Q: The target is a YCII-related domain-containing protein from the Terrabacteria group, possibly one domain of it: MKFLISVIDDLSNSGTPAEMEAINAFNDGLRNNGQWIFAWGLQAPETATVIDNRNGANTETGKPLFEAKENFSGLWLIEAADAETAKKLAYDASKACNRKVELRPLH

The starting binder is a nanobody: QWQLVESGGGLVQAGGSLRLSCTASGFTFSDGDNGWYRQTAGNEREWVAFINRGGTIDYADSVKGRFTISRDNAKNTVYLQMNSLKPEDTAVYYCAAFIYEIWDISWGQGTPVTVSS

A model of the two together, with the target as the first chain:
């Protein structure tokens, strides 16, 4: 089963040597267990553009979709046997990156 | 492909100074976390100095007051100024970058530093 772990960041500039090492170790664990599909970081929310062309609306807004302290900052796409395993991995991901994450199953 | 290339290592006498440089190619440091690590024979790498993307700086206790990390995002380069060097600072020094684009660490090849007594 495939799951998206979205990484959520706030306005804090967190980042420590321990966090960097923990993320690498978590990623190696995913790779070693066949659970790694993809991971990618996003640029700052200020680079976001919202486009709405439903019914030819032709709307473009140069800011993130949600005007909040917290914004999406990256993702893991993982392979896990079941939702219980994926939830355990999401707890580990959140601890490793010291960030809130959202776990969502794919179809 | 992205690479980190260290330079500036060498042989120096105790009490001397060296400046290490780490230049990135294939990616940009501008939003990254950067560190210097060192490794002696038979031991694991240890972190030495760190600068996060917000500019917060930290050092290992063993180098505080002697080493200074800095970053020049326009030159895509991170520096380690090493002053008052001691023989126990002898190691291979590695540049590390947490690359947010790939959500992982990238390592340089290492630059040897030898401090003679």
């Amino acid at each position: 089963m495939k799951f998206l772990i979205s990484v959520i960041d706030d306005l804090s500039n967190s980042g420590t040597p321990a966090e960097m090492e923990a993320i690498n170790a978590f990623n190696d664990g995913l790779r070693n267990n066949g659970q790694w599909i993809f991971a990618w970081g996003l640029q700052a929310p200020e680079t976001a553009t919202v486009i709405d062309n439903r019914n030819g609306a032709n709307t473009e807004t140069g800011k993130p979709l949600f005007e909040a302290k917290e914004n999406f900052s990256g993702l893991w796409l993982i392979e896990a046997a079941d939702a219980e395993t994926a939830k355990k991995l999401a707890y580990d991901a959140s601890k490793a990156c010291n960030r809130k994450v959202e776990l969502r199953p794919l179809h | 492909q992205w690479q980190l290339v260290e330079s500036g290592g060498g042989l120096v006498q105790a009490g001397g100074s060296l400046r290490l440089s780490c230049t990135a190619s294939g990616f940009t440091f501008s939003d990254g976390d950067n560190g210097w690590y060192r490794q002696t024979a038979g031991n694991e790498r240890e972190w030495v100095a760190f600068i996060n993307r917000g500019g917060t700086i930290d050092y290992a206790d063993s180098v505080k007051g002697r080493f200074t990390i800095s970053r020049d995002n326009a030159k895509n380069t991170v520096y380690l100024q090493m002053n008052s060097l001691k023989p126990e600072d002898t190691a291979v020094y590695y540049c590390a970058a947490f690359i947010y684009e790939i959500w992982d660490i990238s390592w340089g090849q290492g630059t040897p530093v030898t401090v003679s007594s």

How does it sit?

A: Every structure and outcome here is a computed prediction, not a laboratory measurement. Numbering runs sequentially along each chain, without an antibody scheme.

In the binder's CDR3, Y100 and E101 pair their backbones with target strand residue G41, W103 nestles among target V7, I23, A39, W76 and R99, and D104 forms a salt bridge with target R31. Binder Y37, W47, F50, F98 and I105 cover the target helix from P17 to N24, while binder N52 and R53 reach nearby loops.

Q: The first mutant has F98L and W103G. F98 touches target M20 and I23, and W103 occupies that largely hydrophobic cluster. True or false: it would outperform the start.

A: False, it is predicted to underperform badly. L98 keeps both contacts, but G103 only grazes target I23 and N27, and binder E101 loses its backbone bond to target G41. Removing the indole is the likelier cause, though this pair cannot settle that.

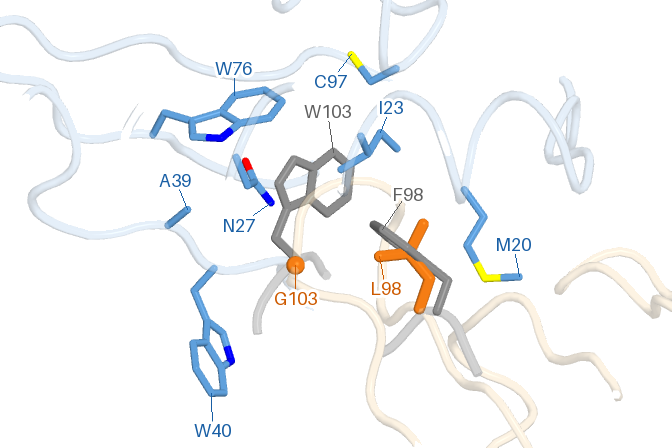
W103G and F98L near target M20, I23 and W76, with old side chains gray, new ones orange and target residues blue. Throughout, dashed lines are the polar contacts of just the one model drawn; only those that persist from model to model count as bonds in the text.

Q: Binder G32 in CDR1 and D58 in CDR2 make no lasting target contact. With G32S and D58S, is binding tightened or loosened?

A: Tightened, by the look of the prediction, and this becomes the running best. S32 still has no regular partner and S58 merely brushes target P17, so the contacts don't explain the gain.

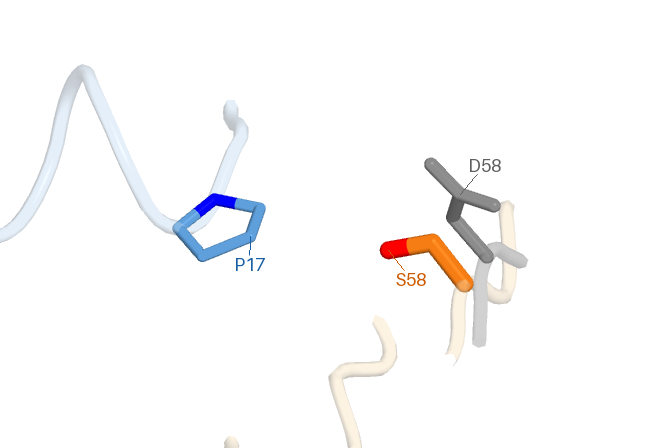
D58S beside target P17.

Q: Binder F50 covers target G15, T16, P17 and M20, while D104 bonds to target N24, N27 and R31. True or false: F50R with D104S would cost some binding.

A: True, much of the predicted binding is lost. The mutant cannot be placed reliably, so its contacts are unknown. A charge against proline and methionine could hurt, as could giving up a salt bridge.

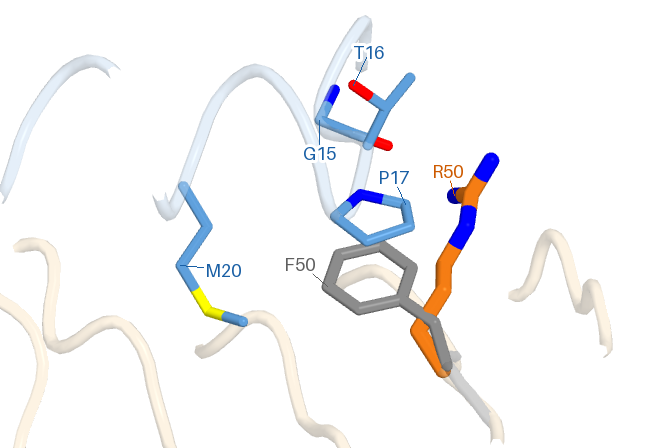
F50R overlaid on the earlier design's pose, with target G15, T16, P17 and M20.

Q: In CDR3, A97 skims target M20, and Y100 pairs its backbone with target G41. True or false: A97L with Y100L would beat the running best.

A: False, it is expected to fall far short. Both leucines keep the old contacts, which leaves the loss unexplained.

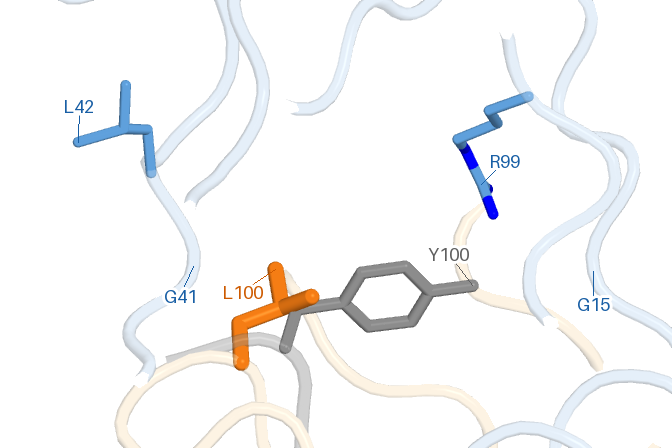
Y100L near target G15, G41, L42 and R99.

Q: Binder W103 lies against target V7, I23, A39, W76, C97 and R99. Does W103E tighten or loosen binding?

A: It loosens it greatly, as modelled. E103 keeps the backbone hydrogen bond to target N27, but now rests on target W40 and G41 and bonds to the backbone of target L75. A carboxylate is probably a poor substitute for a broad ring in these greasy surroundings.

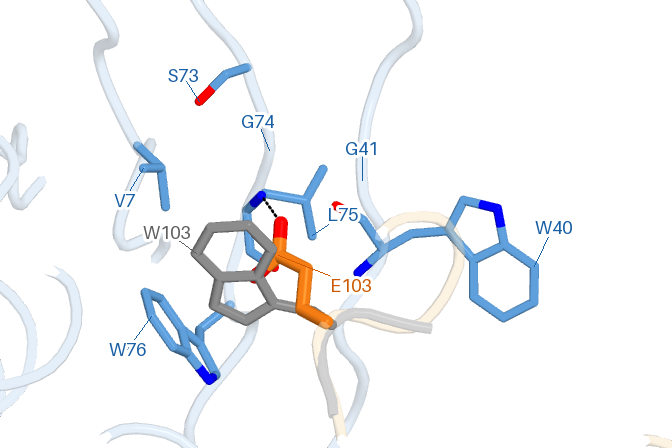
W103E among target V7, W40, G41, L75 and W76.

Q: Binder N52 hydrogen-bonds to the target backbone at N13 and G15, and A97 just reaches target M20. True or false: N52D with A97L would cost binding.

A: True, and the predicted loss is large. D52 scarcely meets target G15, L97 has no stable contact, and binder W103 leaves target V7. Aspartate lacks asparagine's hydrogen-bond donor, which may matter, but A97L could share the blame.

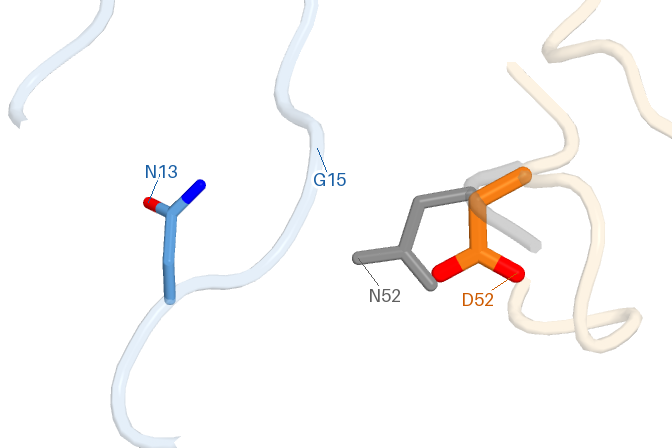
N52D beside target N13 and G15.

Q: Binder F98 rests on target M20 and I23, and D104 engages target N24, N27 and R31. True or false: F98Y with D104Y would outperform the running best.

A: False, it is predicted to do far worse, and no dependable arrangement emerges. A hydroxyl at a nonpolar contact might be costly, and so might losing the charge opposite target R31.

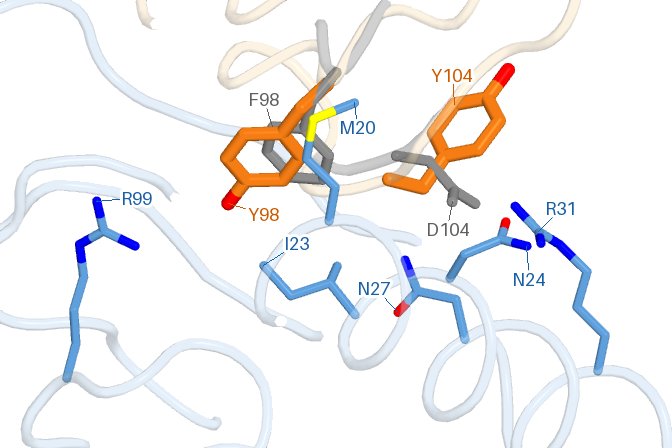
D104Y and F98Y with target M20, I23, N24, N27 and R31.

Q: In CDR3, I102 leans on target W40, and I105 on target M20 and N24. With I102L and I105T, is binding tightened or loosened?

A: Tightened, according to the prediction, and both changes carry forward. L102 stays on target W40, T105 keeps only target N24, and binder W103 trades target I23 for W40. Threonine may suit its polar neighbor, or leucine may fit better; neither is tested alone.

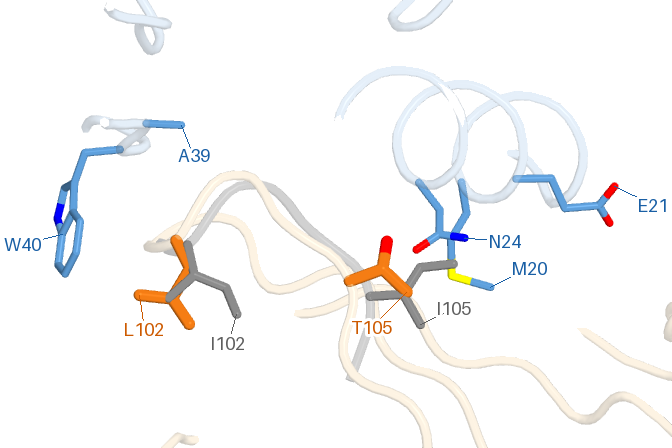
I105T and I102L near target M20, N24 and W40.

Q: Binder N52 bonds to the backbone of target G15, and T105 touches target N24. True or false: N52T with T105Y would sacrifice binding.

A: True, computed binding drops sharply. Y105 hydrogen-bonds to target N24 and D28, but T52 hardly reaches target G15, and binder F50 loses that residue too. Perhaps the new bonds cannot repay a weaker hold on the loop.

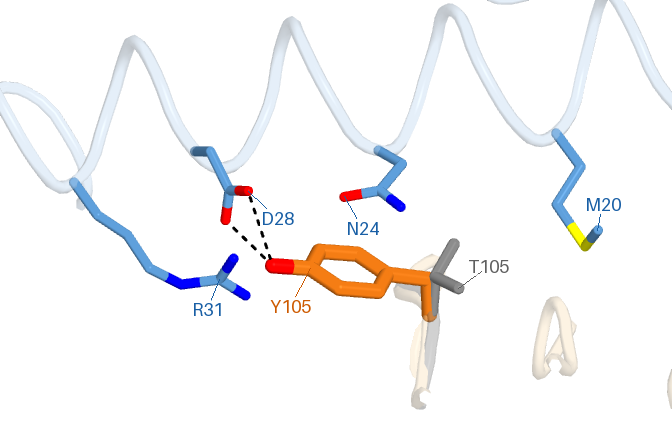
T105Y with target M20, N24, D28 and R31.

Q: F50G removes the CDR2 ring lying over target G15, T16, P17 and M20. True or false: this mutant would outdo the running best.

A: False, it is predicted to bind far less well. G50 makes no lasting contact, binder N52 loses its bond to target G15, and binder Y37 gives up target M20 and its bond to E21 for the backbone of P17. The ring seems to supply surface and also keep its neighbors in position.

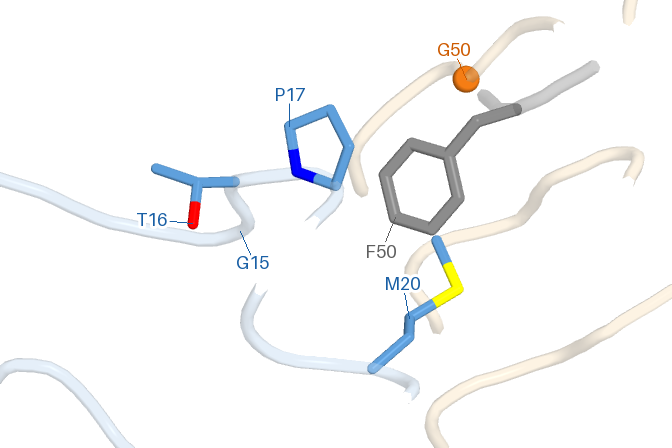
F50G opposite target G15, T16, P17 and M20.

Q: Binder F98 still touches target M20 and I23. With F98L alone, is binding tightened or loosened?

A: Tightened, as modelled, making this the running best. L98 keeps both partners, binder W103 regains target I23, and binder R53 forms a salt bridge with target D9, although binder D33 now approaches the like-charged target E19. The smaller side chain may let the interface settle. This also points to W103G as the first mutant's problem.

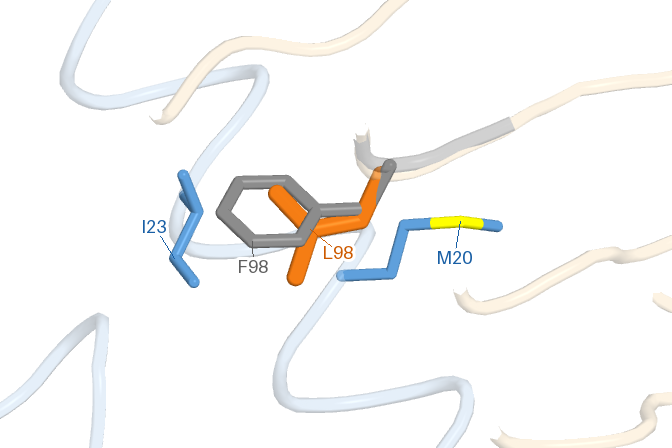
F98L against target M20 and I23.

Q: Binder L98 meets target M20 and I23, while W103 meets target V7, I23, A39, W40, W76, C97 and R99. True or false: L98F with W103F would cost binding.

A: True, predicted binding is lost. F98 has the same partners, but F103 misses target I23, A39 and R99. Both changes may contribute, since one undoes a gain and the other shrinks the ring.

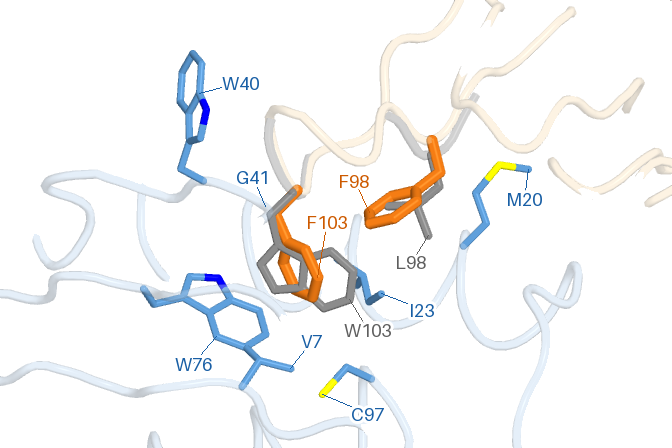
W103F and L98F among target V7, M20, I23, W40 and W76.

Q: Now take W103F alone, in that same pocket. True or false: it would outperform the running best.

A: False, it is expected to underperform. F103 retains target V7, W76 and C97 and the backbone bond to N27, but drops the other pocket contacts. Binder R53 also loses its bridge to target D9. A single ring apparently cannot span the site.

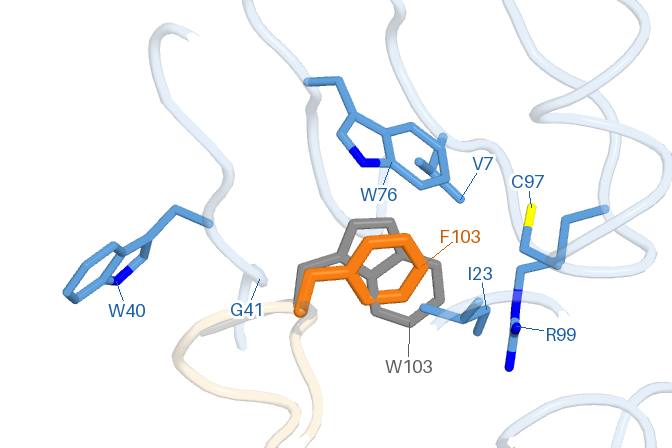
W103F with target V7, I23, W40, W76, C97 and R99.

Q: Binder S58 brushes target P17, and L102 lies on target W40. With the reversions S58D and L102I, is binding tightened or loosened?

A: Loosened, by the look of the prediction. Both positions keep their contacts, while binder D104 gains some along the target helix and binder Y37 loses target M20 and its bond to E21. At least one of S58 and L102 seems useful, but which is unclear.

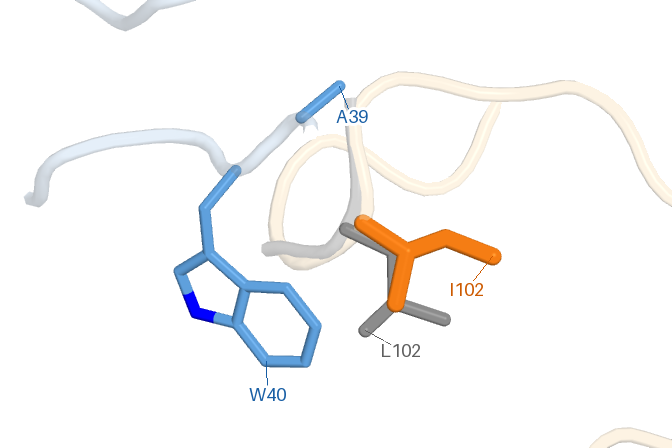
L102I beside target A39 and W40.

Q: W103Y puts a phenol where the binder's indole spans the target pocket around V7 and W76. True or false: that would cost binding.

A: True, modelled binding weakens. Y103 holds target V7, W40 and W76 and the backbone bond to N27, but not I23, A39, C97 or R99. A hydroxyl probably cannot replace the second ring's surface.

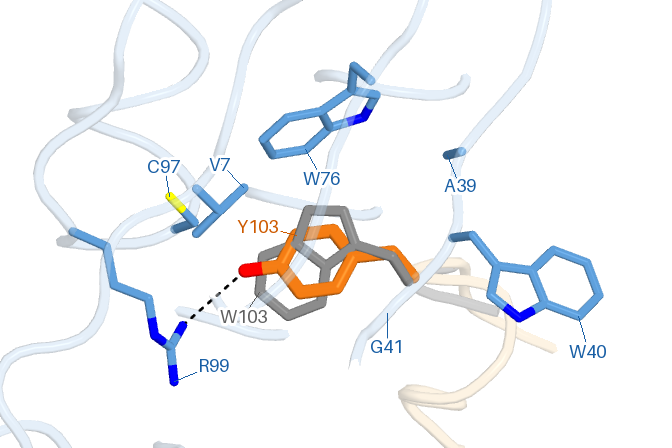
W103Y among target V7, A39, W40, W76, C97 and R99.

Q: W103M offers that pocket a flexible hydrophobic chain in place of the indole. True or false: it would beat the running best.

A: False, it is predicted to fall short. M103 touches target V7, W40, G41, G74, L75 and W76, leaving the same residues uncovered as tyrosine does. Shape appears to matter as well as hydrophobicity.

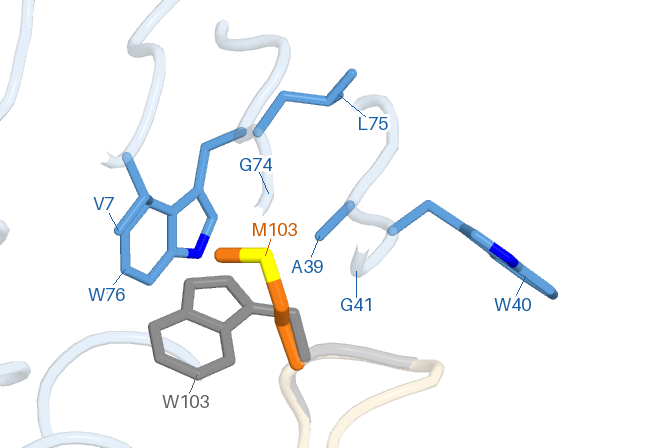
W103M with target V7, W40, G41, G74, L75 and W76.

Q: Binder A97 grazes target M20, while E101 rests on target W40 and bonds through its backbone to target W40 and G41. Do A97V and E101W together tighten or loosen binding?

A: They loosen it, in the prediction. V97 and W101 reproduce the old contacts, so these offer no explanation.

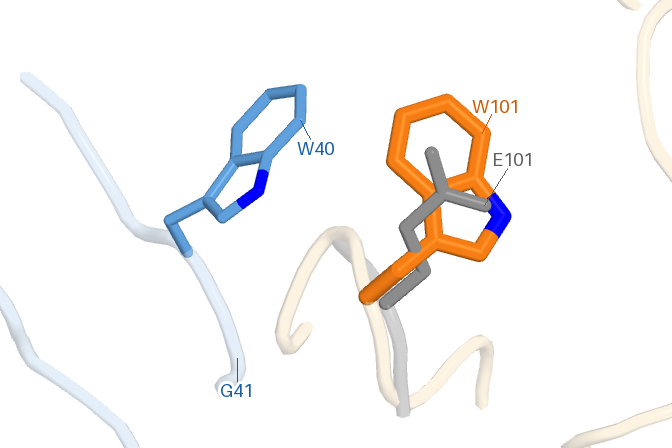
E101W beside target W40 and G41.

Q: In CDR1, D33 sits near the similarly negative target E19. True or false: D33S would cost the binder some binding.

A: True, computed binding falls even though the repulsion goes. S33 lightly touches target M20, but binder N52 and R53 lose their bonds to target G15 and D9. The aspartate may help position CDR2.

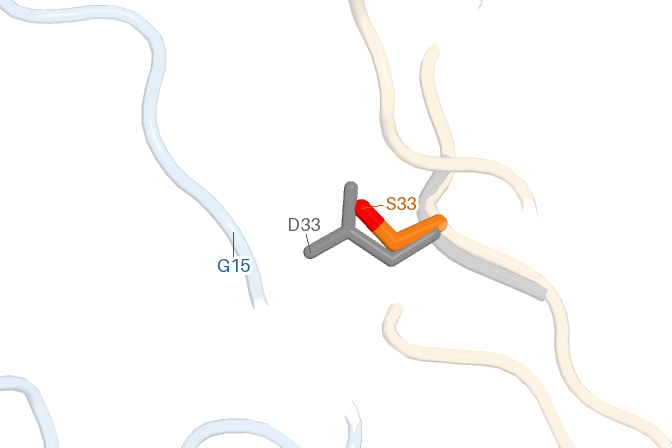
D33S with target G15.

Q: Which design comes out best overall?

A: The one carrying G32S, D58S, F98L, I102L and I105T. It is predicted to bind far better than the start, with a confidently modelled interface: QWQLVESGGGLVQAGGSLRLSCTASGFTFSDSDNGWYRQTAGNEREWVAFINRGGTISYADSVKGRFTISRDNAKNTVYLQMNSLKPEDTAVYYCAALIYELWDTSWGQGTPVTVSS

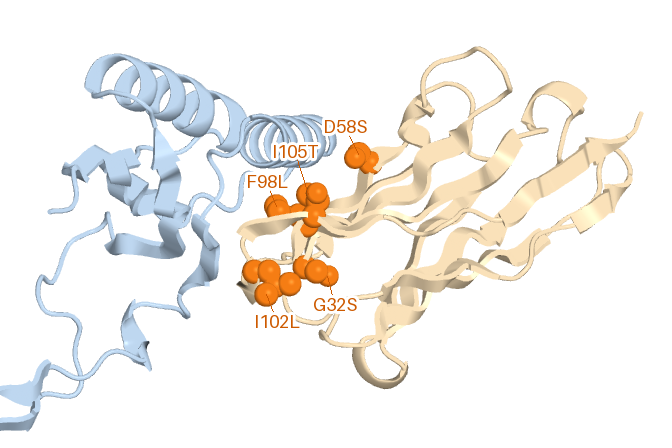
The whole final complex, with the target pale blue, the binder pale orange and side chains that differ from the start as orange spheres.

Q: What does this target want from a binder?

A: The predictions favor two aromatic anchors. Binder W103 fills the pocket around target V7, I23, W40 and W76, where phenylalanine, tyrosine and methionine do worse and glutamate far worse. Binder F50 covers target G15, T16, P17 and M20, and stripping away its ring is very costly. Against target M20 and I23, leucine is preferred to phenylalanine at binder position 98.

Around those anchors, the favored design pairs its CDR3 backbone with target G41, lays L102 on target W40, and keeps polar links from N52 to target G15, R53 to target D9, D104 to target R31 and T105 to target N24. Support for these is less direct, because none is changed alone.

The predictions also counsel against enlarging binder A97, though that is only tried in pairs, and against replacing binder D33 with serine merely because a like charge is near. They favor modest adjustments around intact anchors.